Engineer: The target is a cell wall hydrolase from Acutalibacter muris: MYGAPPSAEVSAPAASMAPAPTPAATPEPEPVSRYAAVELTEEDAYTLACLVYHEARGEPFEGQAAVVEVVFNRCLSDAFPDTVEEVVFQKYGDVWQFSPAPYLYTAEPSEVQYSAVMYAYNAEEPVVTPETVFFSTEPYNEHITAIIGNHYFCEIGG

The starting minibinder is: DMKEMFKEYAKEAEELLKKNPEKAEEVKEYYEKAKEIYEKYGDSNLRKLVMAILFLNRVIKKLRKQ

Computed backbone of the complex, before any changes:
């Protein structure tokens, strides 16, 4: 059923047939976490734990992790800055994208908030979709991807 | 439990360092720093405990990807 060398030769002389399925080169392994490409520093983990403290400390654990995922999804999206710090402190005009930003470090995050950060970062099964980049207590738009606790999670709409 | 997470990450990092002695020198300092921080602060300072975990995560990530 095979006989071709490892190089991909899609056809052979007329004396041959056999579809040569493209041998799958062994691709790089799939990432363990969707967010492995995000560089998470010690300061970033603290920044995120503070954000979760202000935005979601009373929410279910899954909802706290989802808030962290929204920040990571923004980091990975071309529509937003690339780093946790830039995303969390992003402004459009004079408007903070995350309202706690100007008082972020007044937070007193607990083990729960840090656990949500690490859970989200290492998740093999993320809580929200990669397109989910908004959360709010009222629906941000009609493109709701998840509802967890008191939060509506949304993607960019058309 | 962050202390349990540290122990799990430390175990994995130790296994990966043993499997990858050629690369171990590149990341061994992060492993040793994580242990030092945990010994000194693991029961008393949550931010330092998280820092130690992240040093271990860096060891694990580096050795898995290369």

Analyst: All the structures and binding outcomes here are computed predictions, not measurements.

Engineer: The first candidate is N57A, in the binder's helix 3, where N57 only grazes the target's Y121 and N122. Does it hold on as well as before?

Analyst: No, it is predicted to hold on less well. Alanine makes no lasting contact with the target, so even the asparagine's light touch may be useful.

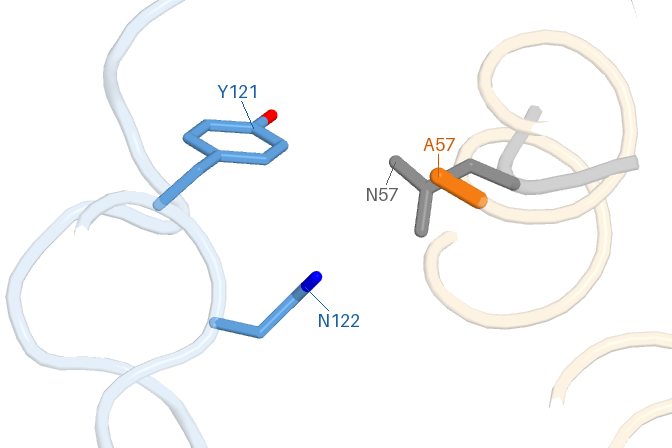
N57A beside target Y121 and N122, with the old side chain gray, the new one orange and target residues blue. Throughout, dashed lines are the polar contacts of just the one model drawn; the text counts only contacts that most of the models share.

Engineer: Also in helix 3, R47 rests against the target's Y46. Would R47H outcompete the baseline?

Analyst: No, it would plausibly lose by a wide margin. No reliable bound arrangement emerges. Shorter and mostly uncharged, histidine may be a poor substitute for arginine's reach and charge.

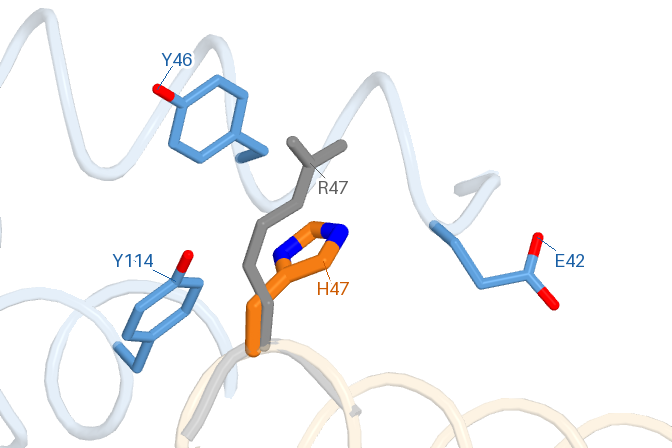
R47H laid onto the earlier design's pose, with target E42, Y46 and Y114.

Engineer: V50, a turn further along, sits against the target's Y114. Is V50E worth keeping?

Analyst: No, predicted binding falls sharply, and the binder's placement becomes uncertain. Burying a carboxylate against an aromatic ring is probably costly.

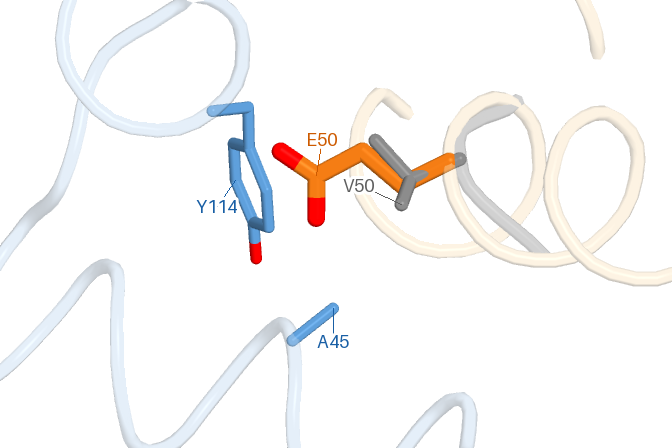
V50E laid onto the earlier design's pose, with target A45 and Y114.

Engineer: Back at N57, which brushes target Y121 and N122, does N57R keep the baseline's grip?

Analyst: No, the modelled grip weakens. Arginine lies against Y121 and hydrogen-bonds to N122, so the contacts don't explain the decline.

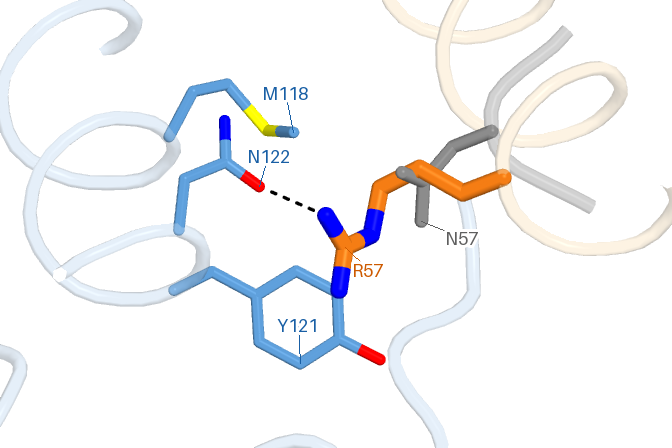
N57R with target M118, Y121 and N122.

Engineer: K61, late in helix 3, touches A36 in a target loop and hydrogen-bonds to its backbone. Would K61V beat the baseline?

Analyst: Plausibly not; they look evenly matched. Valine loses the hydrogen bond and only skims A36, which suggests the lysine contributes little.

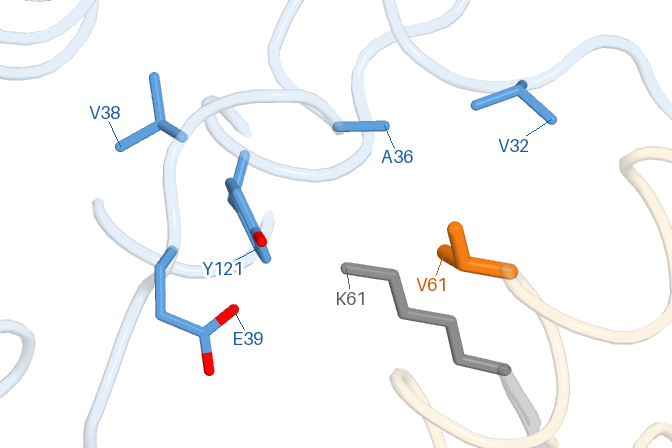
K61V with target V32, A36, V38, E39 and Y121.

Engineer: And would K61R, replacing that same lysine at target A36, be worth adopting?

Analyst: Yes, predicted binding improves, and this becomes the baseline. Arginine keeps the bond to the A36 backbone and adds packing and a hydrogen bond with target Y121, although the binder's M2 loses touch with target S115. The broad guanidinium group likely helps by bridging the loop and the helix.

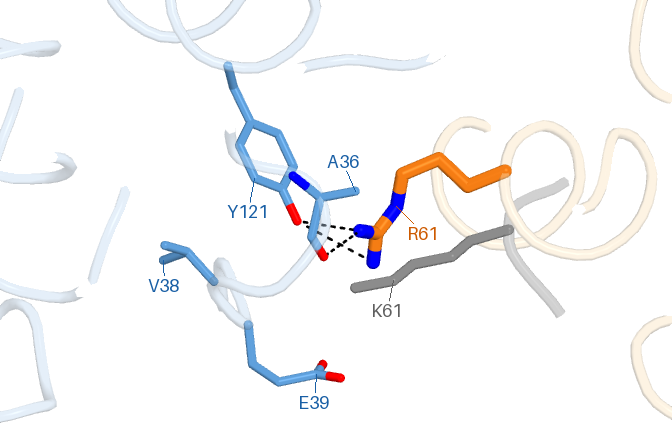
K61R with target A36, V38, E39 and Y121.

Engineer: Does V50A, trimming the valine that meets target Y114, hold on as well?

Analyst: No, its predicted hold is far weaker. Alanine still reaches Y114 and contacts even appear elsewhere, so the contacts alone don't account for it. Valine's extra nonpolar bulk may be needed for a snug fit.

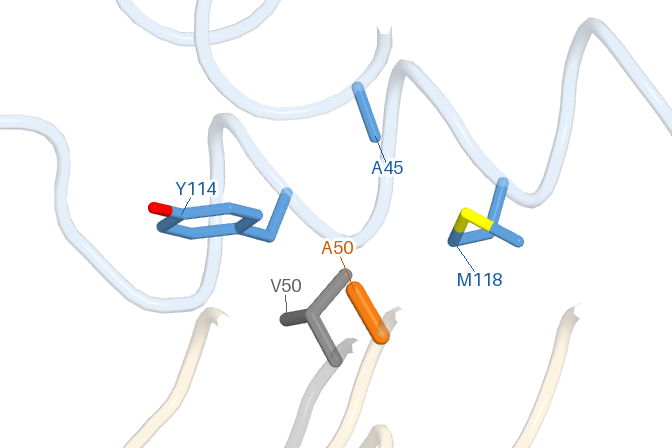
V50A with target A45, Y114 and M118.

Engineer: D1, at the binder's flexible tip, lies near the similarly charged target E111. Would D1M win against the baseline?

Analyst: Yes, plausibly it would, and it is carried forward alongside K61R. Methionine nestles against target E111 and V112, with a backbone hydrogen bond to E111. Trading charge repulsion for packing is the likely benefit.

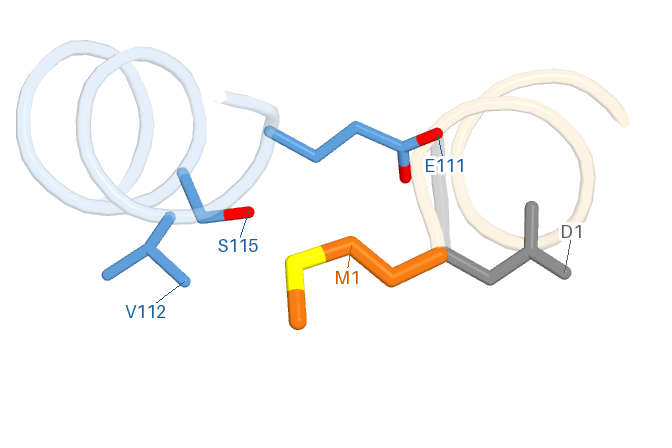
D1M with target E111, V112 and S115.

Engineer: In this baseline, R47 contacts target Y46 and E42 and forms a salt bridge with E42. Is R47Y worth keeping?

Analyst: No, computed binding drops steeply. Tyrosine touches both residues but cannot make the salt bridge. Together with the histidine result, that suggests this position needs a positive charge.

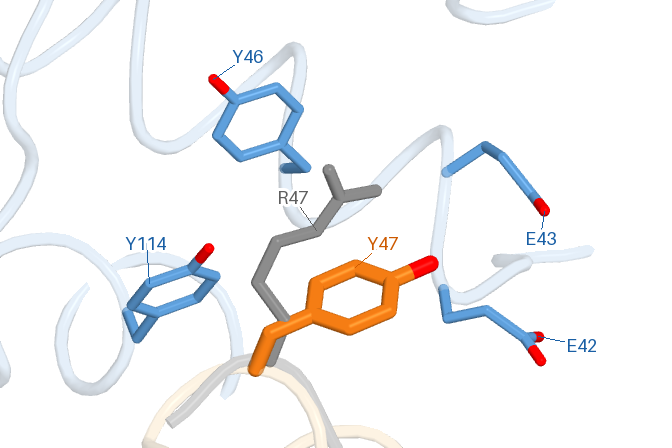
R47Y with target E42, E43, Y46 and Y114.

Engineer: L54, midway along helix 3, fits against target L40, E42 and M118. Does L54T bind as well?

Analyst: No, it is predicted to do much worse, with no dependable docking position. Threonine is probably too short and polar for this largely greasy patch.

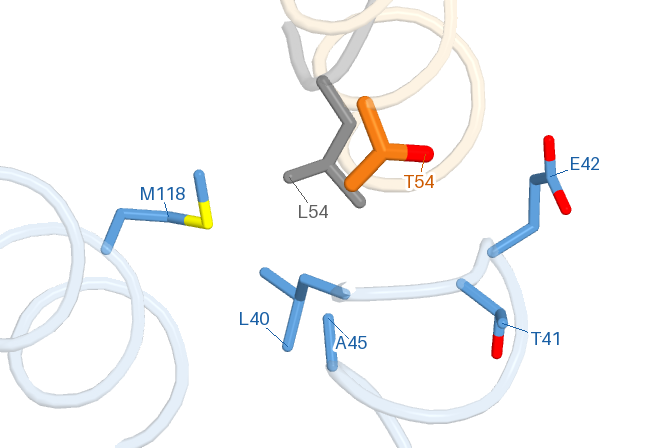
L54T with target L40, T41, E42, A45 and M118.

Engineer: R61 touches target A36 and Y121 and hydrogen-bonds to both. Would R61F outcompete the baseline?

Analyst: Plausibly not; they look about level, so arginine stays. Phenylalanine lies against target S33, A36 and Y121, while the binder's L54 and N57 gain contact with Y121, and Y9 with N122. Extra packing may offset the lost hydrogen bonds.

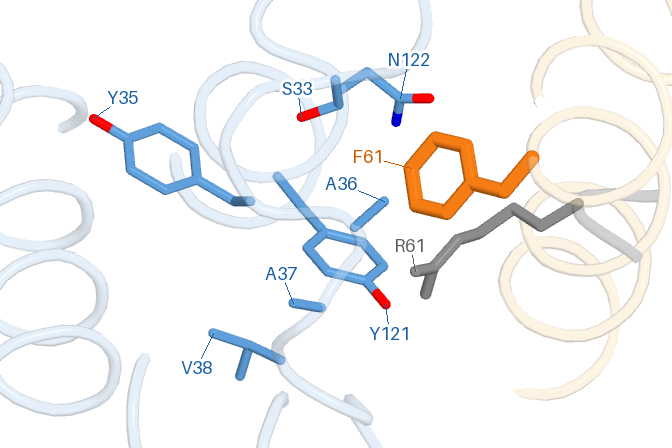
R61F with target S33, Y35, A36, A37, V38, Y121 and N122.

Engineer: What about L54M, at the leucine touching target L40, E42 and M118? Is that worth adopting?

Analyst: No, predicted binding declines greatly. Methionine keeps those neighbours and adds target A45, but R47 loses its contact and salt bridge with E42. The binder's F55 and R58 engage E42 instead, R58 through a salt bridge, and apparently that doesn't compensate.

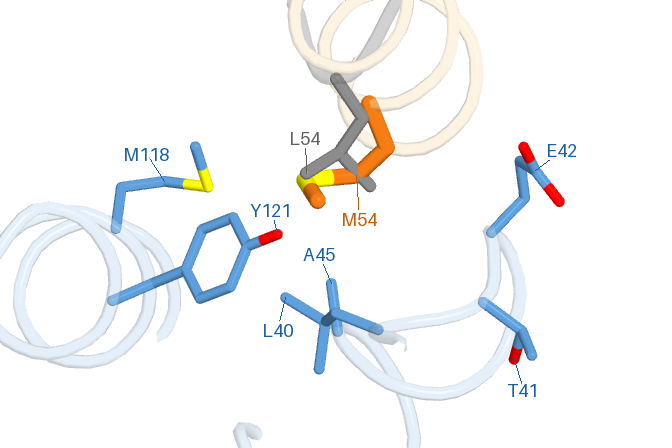
L54M with target L40, T41, E42, A45, M118 and Y121.

Engineer: Does L54Y, putting a ring against the same three target residues, hold on as well as the baseline?

Analyst: No, the expected hold is much poorer, and the complex has no trustworthy arrangement. The bulky ring and its hydroxyl may not fit in leucine's space.

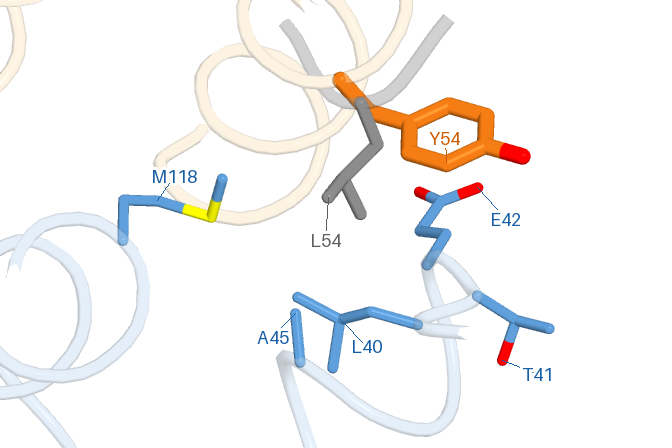
L54Y with target L40, T41, E42, A45 and M118.

Engineer: Would L54F, facing target L40, E42 and M118 without that hydroxyl, beat the baseline?

Analyst: No, it would plausibly lose heavily. The ring also reaches target T41 and A45, but the binder's R47 and M51 stop packing against E42. Across these substitutions, leucine's particular shape seems to matter as well as its hydrophobicity.

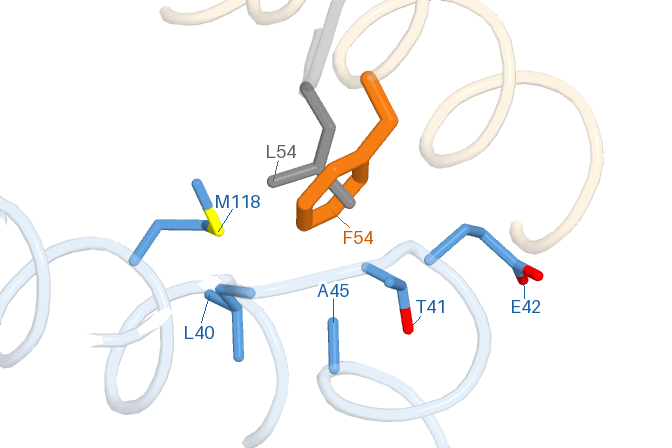
L54F with target L40, T41, E42, A45 and M118.

Engineer: N57 now leans on target M118 and hydrogen-bonds to N122. Is N57A worth keeping in this background?

Analyst: No, predicted binding declines, this time by a lot. Alanine again has no stable contact. R47 also loses packing with target E42, and the binder's E12 comes near the like-charged target E30. The larger penalty may reflect the asparagine having more to lose here.

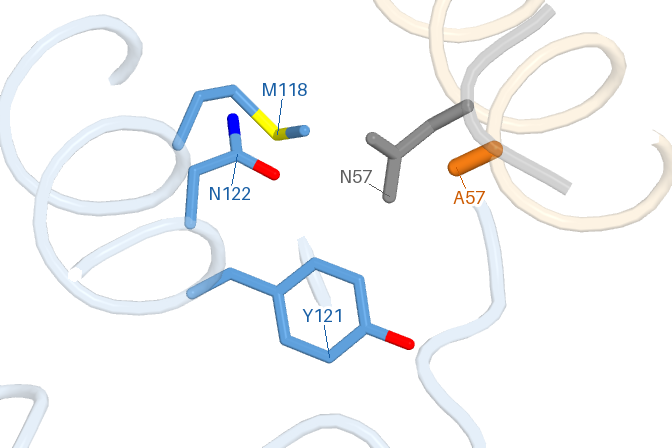
N57A with target M118, Y121 and N122.

Engineer: L46, early in the binder's helix 3, touches target E111 and Y114. Does L46P hold on as well?

Analyst: Yes, and even better in the prediction, making it the new baseline. Proline keeps only the Y114 contact, and the binder shifts. Its M1 and M2 lose their backbone bonds to target E111, and M1 leaves that residue to meet target F61. M2 gains target M118, and Y9 gains target N122. Proline is often tolerated near the start of a helix, and the benefit may come from this reseating.

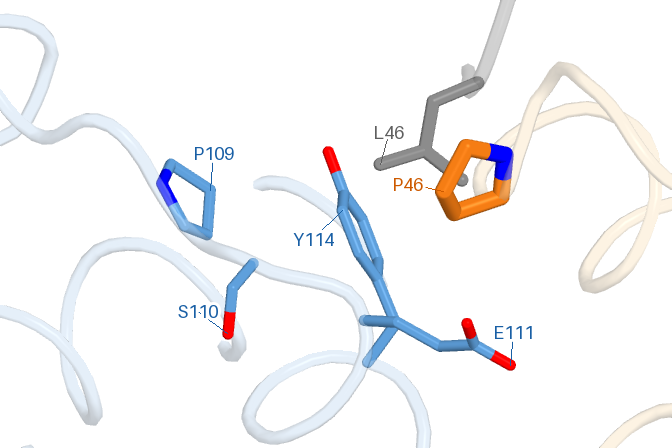
L46P with target P109, S110, E111 and Y114.

Engineer: Y9, in the binder's helix 1, rests on target N122. Would Y9H outcompete the baseline?

Analyst: Plausibly not; the two look evenly matched, and tyrosine stays. Histidine hydrogen-bonds to N122, apparently a fair exchange for the packing.

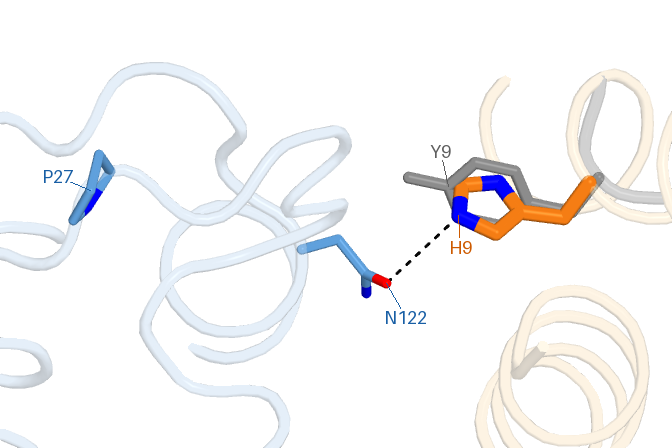
Y9H with target P27 and N122.

Engineer: Which design comes out best overall?

Analyst: The one combining D1M, L46P and K61R. It has a confidently modelled interface and is predicted to bind far better than the start: MMKEMFKEYAKEAEELLKKNPEKAEEVKEYYEKAKEIYEKYGDSNPRKLVMAILFLNRVIRKLRKQ

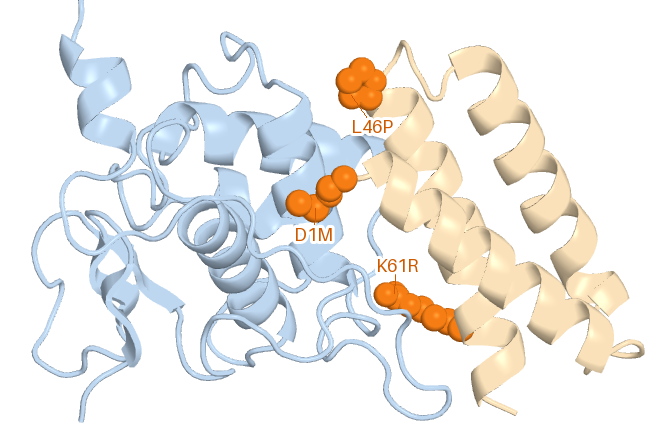
The whole final complex, with the target pale blue, the binder pale orange and side chains that differ from the start as orange spheres.

Engineer: So what does this target want from a binder?

Analyst: The predictions favor a closely fitted nonpolar core on the binder's helix 3, with V50 against target Y114 and M118, and L54 against L40, M118 and their neighbours. Polar side chains flank it: R47 pairs with target E42, and N57 hydrogen-bonds to N122. Position 61 does best with a broad side chain that reaches target Y121, either arginine or phenylalanine.

At the edges, they favor proline at binder position 46 and methionine at position 1, which ends up against target F61, S115 and Y119. The binder's M2 and M5 help cover target M118, and position 9 accepts tyrosine or histidine.

They argue against an acidic residue near target E111, shrinking or charging V50, swapping R47 for a ring, replacing N57 with alanine or arginine, and giving position 54 a smaller, longer or aromatic side chain, even one that touches more of the target.